# Designing an antibody Fv against ThiS

The target is the thiamine biosynthesis protein ThiS from Methylophaga.

Target sequence: MQIILNEKSEIFAKDMTLDEVLTQAQLNTGCFVAVVNGVVVPKTALQQYRLHEGDRIEILSPITGG

Starting Fv, with heavy (HC) and light (LC) chains each numbered sequentially: VH: QVQLQQSGAELARPGASVKLSCKASGYTFTDDIMQWLKQRPGQGLEWIGAIYPKTDLTKFTQKFKDKATLTADKSSTTAYMQLSSLASEDSAVYYCARQTNTRDGEMYWGQGTTLTVSS VL: QAVVTQESALTTSPGETVTLTCRSSTGAITGGNFVNWVQEKPDHLFTGLIGGTSSRMPGVPARFSGSLIGDKAALIITGAQTEDEAIYFCALDLVSSWVFGGGTKLTVL

Here is the predicted structure of the unmutated complex.
């Protein structure tokens, strides 16, 4: 599954949830806001949020920004 | 039965280019990732990069970004790696490996292609 | 730069249980990491054993298992056999790259 993560195209396994993608990419540490296709995803929904080919993910964090 | 058949041994001069092939069968070629790896004698495995044939997205380790080019021909289910500006350190065995596009990420290996770069 | 570290060599005997480990310089290996275990036999014969940290590939003998132990990934061979003498690599998917360990030479005497 091809995903755009913080403006970079990345490859993740099919059927991964947003929580799993963020864990593998080490982007789930500390305070952050997850935005998928322009829509904020609450932290309580990360484990249930299913991703699809071409989804655009932005992770906003004071330490990992940029 | 998954099979990855790699092209035969190559002998090349410094400065030349070589194109290695990996013919895949036994699975849907566009569904999974094709990985490429390098092994020099007495050294471990080194990841070169990957291609996702469904989209032709390629990824490379920084070391190989300007050395290797990955392509895939969906009609022949064949992946290719071109190595440019060959030098003695490019002498190695090169592997393609199919990785399933699942959480298990199962790896199925080709037999390897030996490249020798000699003056 | 992530470094994956494995034991350089281990010796065991037929019938014994042996554990090979895989450690990452980036921190503890967790359930969110995908760890592969691969066997190399002469001449350059590579066979995938474990994917997804703990999932045994089809056709791999049941004596091979993968798990997390503490902050490391582990390949466990329960009842080692003489044919298990090989080099074993772990690989860690860090999204931007795959990082392979240096390999563990297992000798079965």
């Amino acid at each position: 599954m091809q995903i755009i993560l913080n403006e970079k195209s990345e490859i993740f396994a099919k059927d991964m949830t947003l929580d799993e993608v963020l864990t593998q990419a080490q982007l789930n540490t500390g305070c952050f806001v997850a935005v998928v296709n322009g829509v904020v995803v609450p932290k309580t929904a990360l484990q249930q949020y299913r991703l699809h080919e071409g989804d655009r993910i932005e992770i906003l964090s004071p330490i990992t920004g940029g | 039965q998954v099979q990855l058949q790699q092209s035969g041994a190559e002998l090349a001069r410094p400065g030349a280019s070589v194109k290695l092939s990996c013919k895949a069968s036994g699975y849907t070629f566009t569904d999974d990732i094709m990985q490429w790896l390098k092994q020099r004698p007495g050294q471990g495995l080194e990841w070169i990069g990957a291609i996702y044939p469904k989209t032709d997205l390629t990824k490379f380790t920084q070391k190989f970004k300007d050395k290797a080019t990955l392509t895939a021909d969906k009609s022949s289910t064949t992946a290719y790696m071109q190595l440019s500006s060959l030098a003695s350190e490019d002498s190695a065995v090169y592997y393609c490996a199919r990785q399933t596009n699942t959480r298990d990420g199962e790896m199925y290996w080709g037999q390897g292609t030996t490249l020798t770069v000699s003056s | 730069q992530a470094v994956v570290t494995q034991e350089s060599a281990l010796t065991t005997s037929p019938g014994e249980t042996v554990t090979l480990t895989c450690r990452s310089s980036t921190g503890a290996i967790t359930g969110g990491n995908f760890v592969n275990w691969v066997q190399e036999k002469p001449d350059h014969l590579f066979t995938g054993l474990i994917g997804g940290t703990s999932s045994r590939m089809p056709g791999v003998p049941a004596r091979f298992s993968g798990s997390l132990i503490g902050d490391k990934a582990a390949l466990i061979i329960t009842g080692a056999q003489t044919e298990d003498e090989a080099i074993y690599f772990c690989a860690l998917d860090l999204v931007s790259s795959w990082v392979f360990g240096g390999g563990t030479k297992l000798t079965v005497l």

All structures and binding effects here come from computation, not measurement.

## Round 1: HC D31W/N101F

Is the predicted effect of HC D31W/N101F on affinity positive, negative, or null?

Result: Strongly negative. HC N101, in CDR-H3, hydrogen-bonds to the backbone of target M1 and K14, while HC D31 in CDR-H1 has no stable contact. The variant cannot be placed reliably. Phenylalanine may be too bulky and nonpolar for that backbone, though either substitution could be responsible.

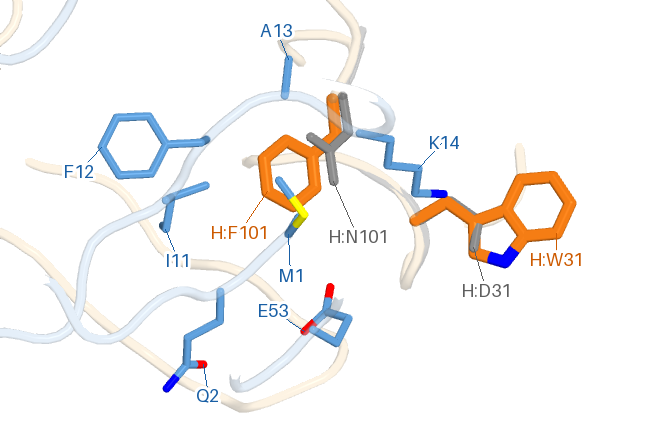
HC D31W/N101F overlaid on the earlier pose near target M1 and K14, with old side chains gray, new ones orange and target residues blue. Dashes in these pictures mark polar contacts in a single prediction; the text counts only contacts that most of the models share.

## Round 2: LC N33Q

What verdict describes the predicted binding consequence of LC N33Q?

Result: Decline. This CDR-L1 asparagine has no lasting contact with the target, and the variant's binding mode is uncertain, so contacts do not explain the loss.

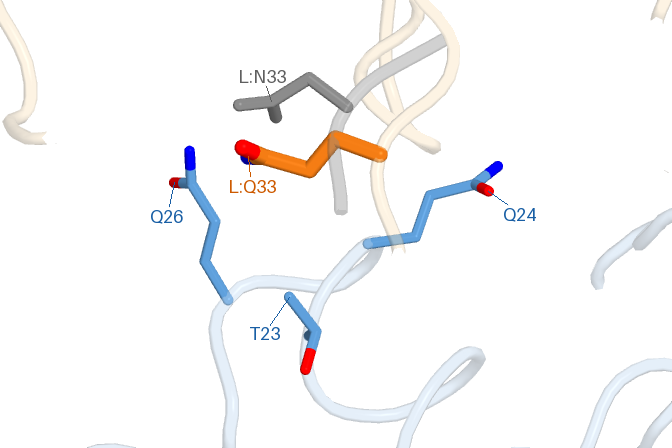
LC N33Q with target T23, Q24 and Q26.

## Round 3: HC L57Q

Is HC L57Q predicted to improve on the current lead?

Result: No, a step backward. HC L57, in CDR-H2, rests against target Q2, S9 and I11. The variant yields no dependable structure, but a polar amide is plausibly a poorer partner for hydrophobic target I11.

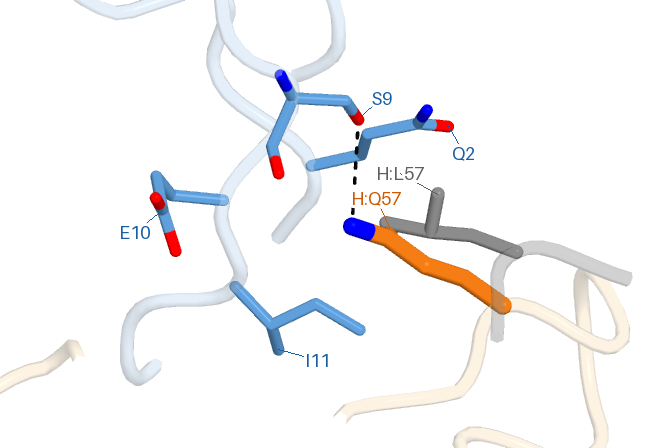
HC L57Q with target Q2, S9 and I11.

## Round 4: HC T102I/LC G32T

Would HC T102I/LC G32T make the binder better?

Result: Probably not; the prediction is worse. HC T102 in CDR-H3 only grazes target A13, as LC G32 in CDR-L1 does target T23 and Q24. The larger replacements may disturb their loops, but with no clear pose the cause stays open.

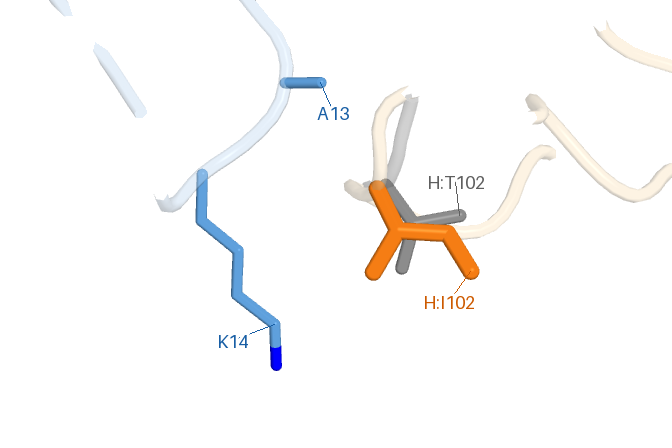
HC T102I with target A13 and K14.

## Round 5: HC L57F/N101Y

Up, down, or flat: predicted binding after HC L57F/N101Y?

Result: Far down. Aromatic rings replace both the leucine lying against target I11 and the asparagine bonded to the target backbone, and no reliable pose emerges. As in round 1, a ring at HC 101 may not fit, although it is not tested alone.

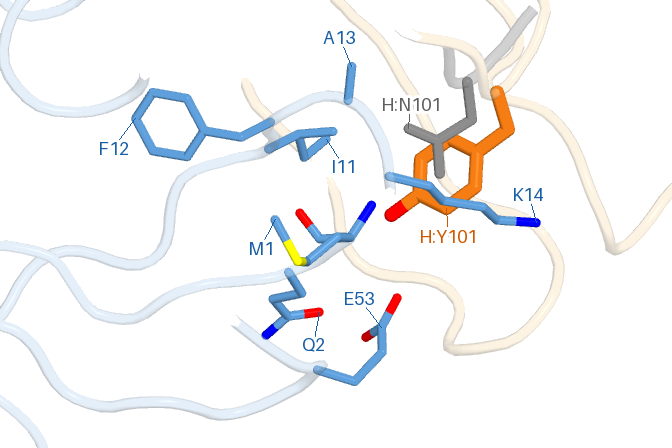
HC N101Y overlaid on the earlier pose near target M1, A13 and K14.

## Round 6: HC D31L/LC G32N

Is the computed effect of HC D31L/LC G32N on affinity positive, negative, or null?

Result: Strongly negative. Neither original residue engages the target firmly, and the variant's placement is unresolved, so contacts explain little. The LC loop may need glycine's backbone freedom.

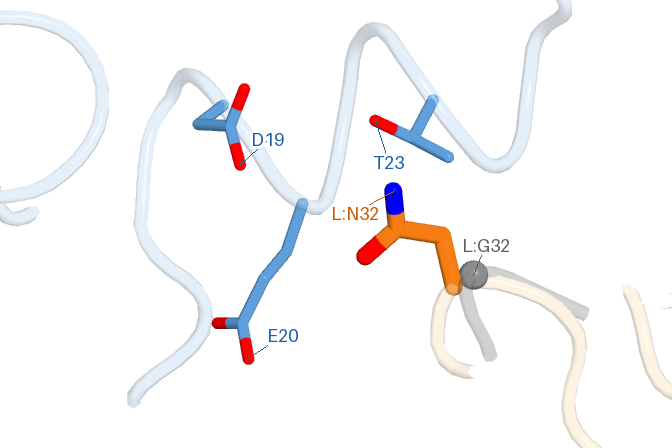
LC G32N overlaid on the earlier pose near target D19, E20 and T23.

## Round 7: HC L57I/K59P

What is the expected binding consequence of HC L57I/K59P?

Result: Decline, and a large one. HC K59 forms a salt bridge with target E10. Proline removes the charge and could distort the CDR-H2 backbone, while isoleucine reshapes the neighboring hydrophobic surface. The variant has no trustworthy pose to confirm either effect.

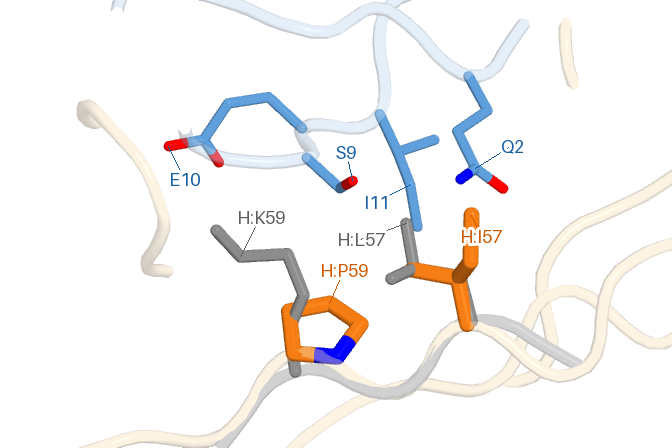
HC L57I/K59P overlaid on the earlier pose near target S9, E10 and I11.

## Round 8: HC N101Q/LC D93Q

Is HC N101Q/LC D93Q predicted to improve on the current lead?

Result: Yes, an improvement, and it replaces the starting design as the current lead. HC Q101 keeps hydrogen bonds to the backbone of target M1 and K14 and also packs against K14. In CDR-L3, LC D93's hydrogen bond to target Q24 gives way to a glancing contact, while nearby LC S96 gains hydrogen bonds to target E10 and the I11 backbone. Removing a negative charge may help this loop approach acidic target E10, but neither substitution can be credited alone.

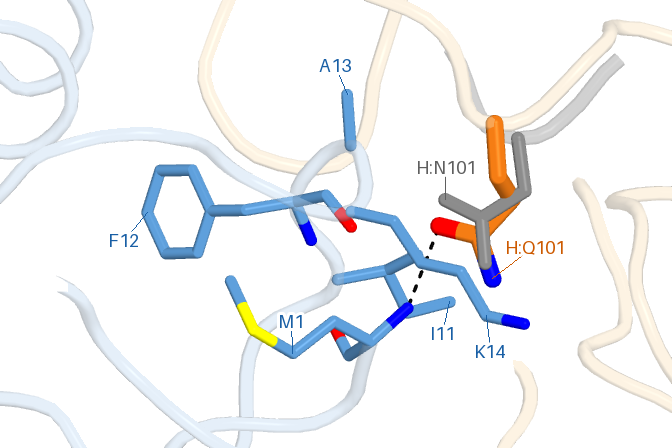
HC N101Q with target M1, A13 and K14.

## Round 9: HC L57Y/LC S96Y

Would HC L57Y/LC S96Y make the binder better?

Result: Probably not; it is predicted to be much worse. The variant does not settle into a clear pose. Tyrosine is likely too large to reproduce LC S96's bonds to target E10 and I11, and may also crowd the patch HC L57 covers.

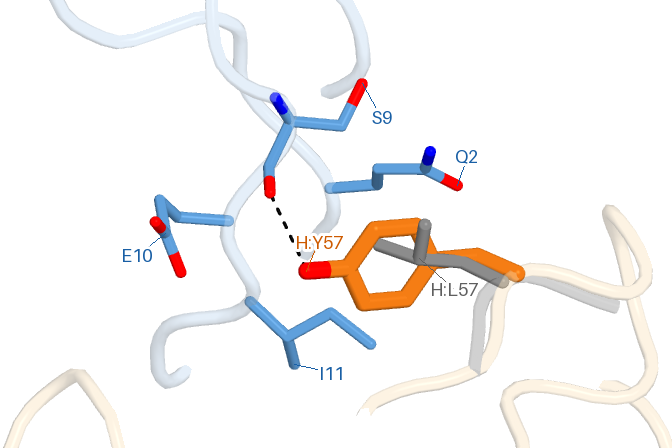
HC L57Y with target Q2, S9 and I11.

## Round 10: HC T55Y/L57I

Up, down, or flat: modelled binding after HC T55Y/L57I?

Result: About flat, so the current lead stays. In CDR-H2, HC Y55 trades threonine's hydrogen bond with target Q2 for bonds to target E53 and the M1 backbone, and reaches I11. However, HC I57 touches only target I11, HC I33 loses that residue, and HC Y52 loses its target Q2 packing and E53 bond. Gains and losses seem to cancel.

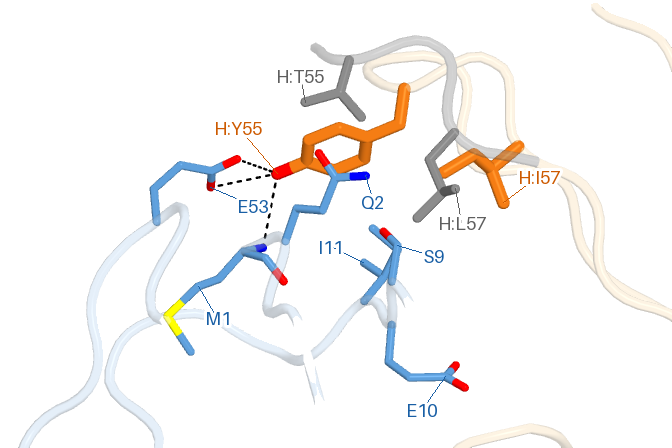
HC T55Y/L57I with target M1, Q2, I11 and E53.

## Round 11: HC T55L

Is the predicted effect of HC T55L on affinity positive, negative, or null?

Result: Negative. Leucine still lies against target Q2 but cannot hydrogen-bond to it. New packing between LC F34 and target E20 apparently does not make up for the missing hydroxyl.

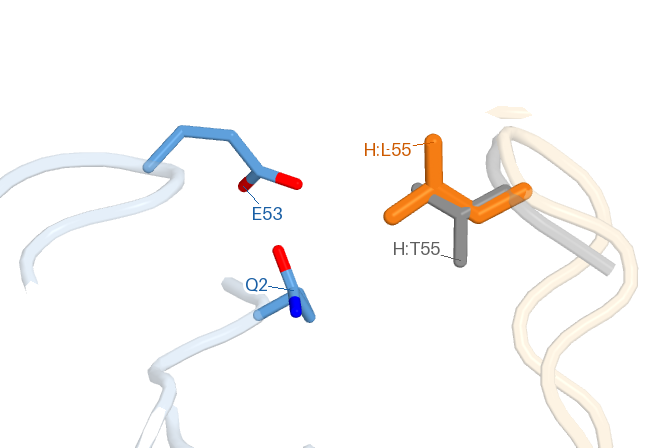
HC T55L with target Q2 and E53.

## Round 12: HC Q99E/LC F34L

Which word sums up the modelled binding consequence of HC Q99E/LC F34L?

Result: Improvement, and both substitutions are carried forward. HC 99, in CDR-H3, has no persistent target contact before or after, and the smaller leucine in CDR-L1 gives up phenylalanine's contact with target M16. The contacts do not account for this gain.

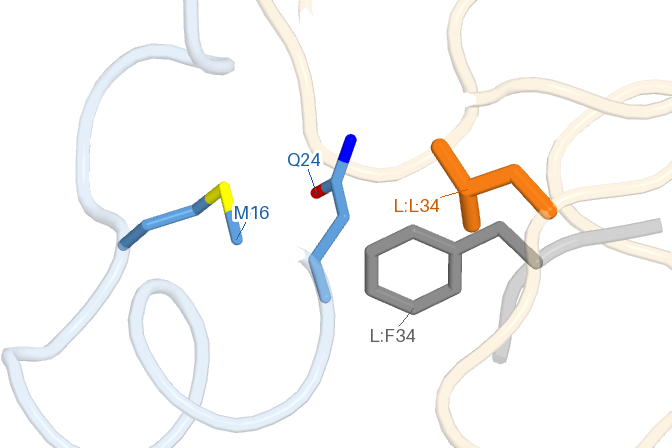
LC F34L with target M16 and Q24.

## Round 13: HC L57N

Is HC L57N predicted to bind better than the current lead?

Result: No, a long step backward. A short amide replaces the leucine covering target Q2, S9 and I11, leaving the pose uncertain. Together with round 3, this suggests the position needs nonpolar packing.

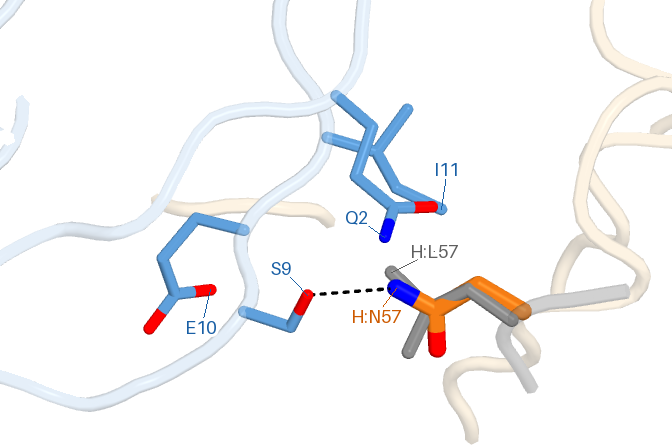
HC L57N with target Q2, S9 and I11.

## Round 14: HC Y52F/Q101N

Would HC Y52F/Q101N make the binder better?

Result: Probably not; predicted binding looks unchanged, and neither is kept. Without its hydroxyl, HC 52 in CDR-H2 loses its bond to target E53 and packs against Q2 and I11 instead of M1, Q2 and E53. HC N101 still bonds to the backbone of target M1 and K14, though without the main-chain pairing. The substitutions may be individually neutral or may offset each other.

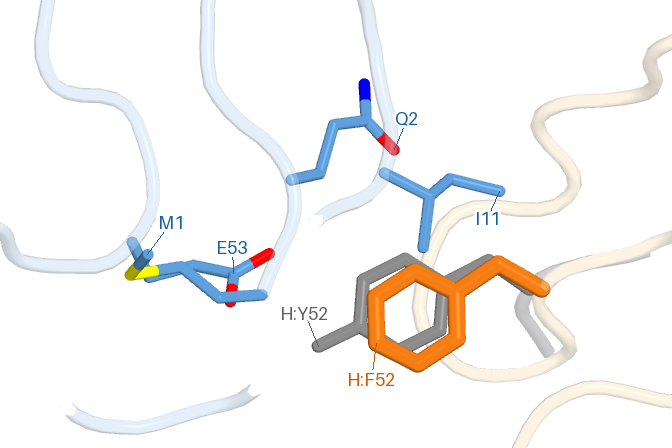
HC Y52F with target M1, Q2, I11 and E53.

## Round 15: LC Q93Y

Up, down, or flat: expected binding after LC Q93Y?

Result: Sharply down. Glutamine merely brushes target Q24, whereas tyrosine packs against it and hydrogen-bonds to the target I11 backbone. These added contacts do not explain the drop; the ring may strain CDR-L3.

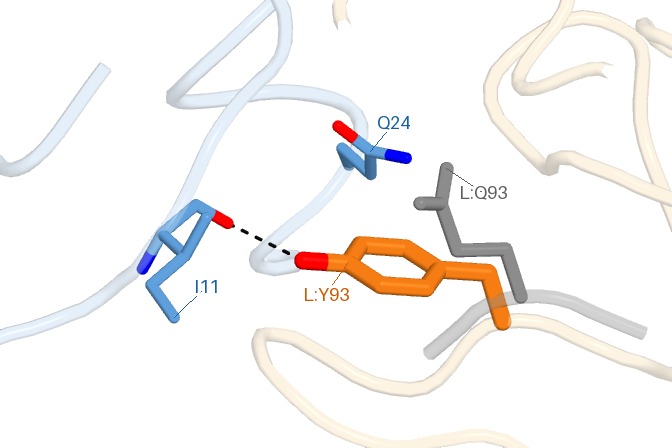
LC Q93Y with target I11 and Q24.

## Round 16: HC Q101S

Is the computed effect of HC Q101S on affinity positive, negative, or null?

Result: Positive, and serine joins the current lead. The hydrogen bond to the target M1 backbone disappears, while the main-chain bond with target K14 remains. A small polar side chain may let CDR-H3 make that pairing with less crowding.

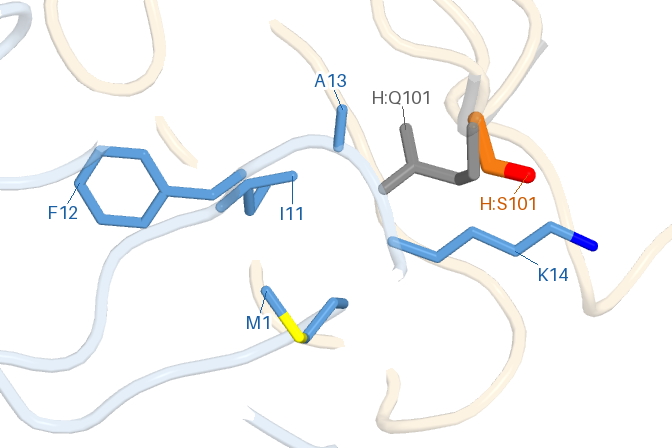
HC Q101S with target M1, A13 and K14.

## Round 17: HC T55L/LC G32R

What is the predicted binding consequence of HC T55L/LC G32R?

Result: Decline, and a steep one. HC L55 again loses the hydrogen bond to target Q2. Where glycine only skims the target, LC R32 packs against target D19 and T23 and forms a salt bridge with D19. The loss exceeds that of HC T55L alone on an earlier lead, hinting that arginine costs more than it contributes.

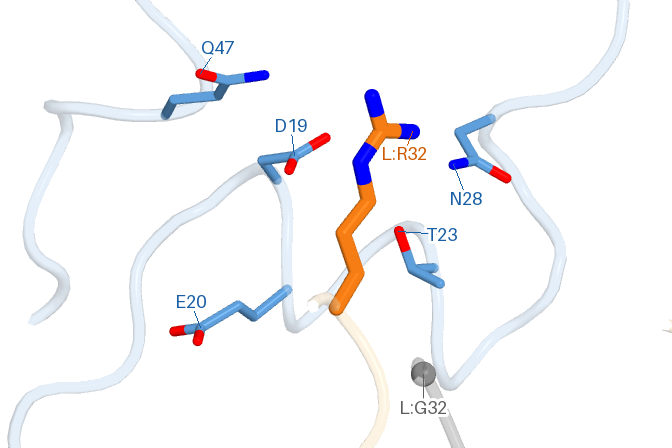
LC G32R with target D19, E20 and T23.

## Round 18: HC Y52H/T55D

Is HC Y52H/T55D predicted to improve on the current lead?

Result: No, a major step backward. HC Y52 and T55 hydrogen-bond to target E53 and Q2 respectively, and the variant cannot be positioned with confidence. Histidine offers less packing surface, and aspartate may be repelled by target E53.

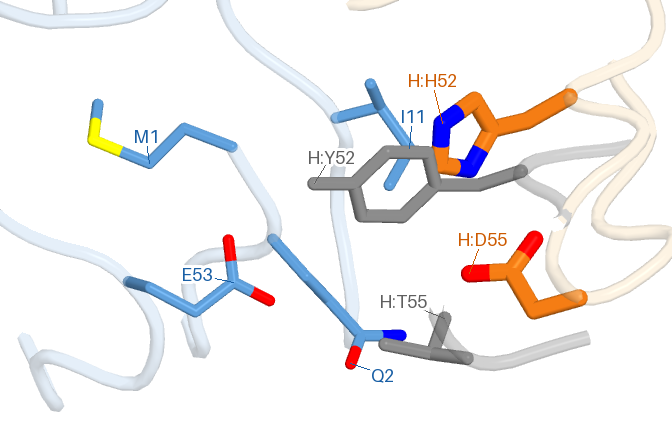
HC Y52H/T55D with target M1, Q2 and E53.

## Which design comes out best?

The round 16 design, carrying HC Q99E/N101S and LC F34L/D93Q, is predicted to bind far better than the start. Confidence in its modelled interface is moderate.

Final sequence: VH: QVQLQQSGAELARPGASVKLSCKASGYTFTDDIMQWLKQRPGQGLEWIGAIYPKTDLTKFTQKFKDKATLTADKSSTTAYMQLSSLASEDSAVYYCARETSTRDGEMYWGQGTTLTVSS VL: QAVVTQESALTTSPGETVTLTCRSSTGAITGGNLVNWVQEKPDHLFTGLIGGTSSRMPGVPARFSGSLIGDKAALIITGAQTEDEAIYFCALQLVSSWVFGGGTKLTVL

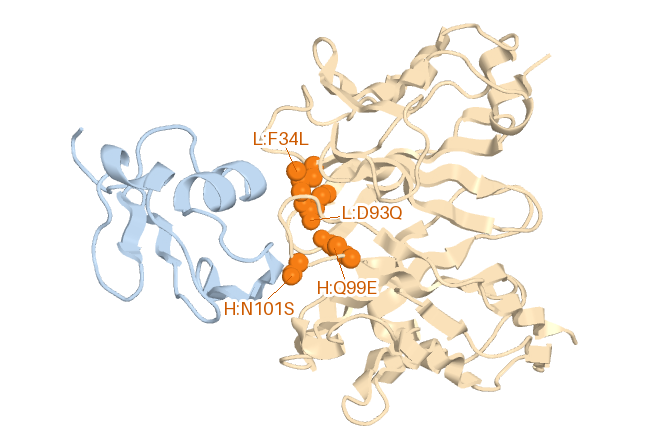
The final complex, with the target pale blue, the binder pale orange and side chains that differ from the start as orange spheres.

## What does this target want from a binder?

Along the target's strands, the predictions favor the original CDR-H2: an aromatic HC 52 and a hydroxyl-bearing HC 55 beside target Q2, leucine at HC 57 against target I11, and a positive HC K59 facing target E10. In CDR-H3 they favor a small, polar HC 101 whose backbone pairs with target K14. In CDR-L3, LC S96 bonds to target E10 and the I11 backbone. LC Q93, LC L34 and HC E99 are favored only as parts of paired substitutions.

Other modelled supports are never varied: HC I33 on target I11, HC R103 in a salt bridge with target E20, and LC V95 against target E10, F12, Q24 and A25.

The predictions argue against amides at HC 57, leucine at HC 55 and tyrosine at LC 93. Less directly, paired substitutions warn against rings at HC 101 or LC 96, proline at HC 59 and replacing LC G32. Overall, they favor preserving the existing fit over adding bulk for extra contacts.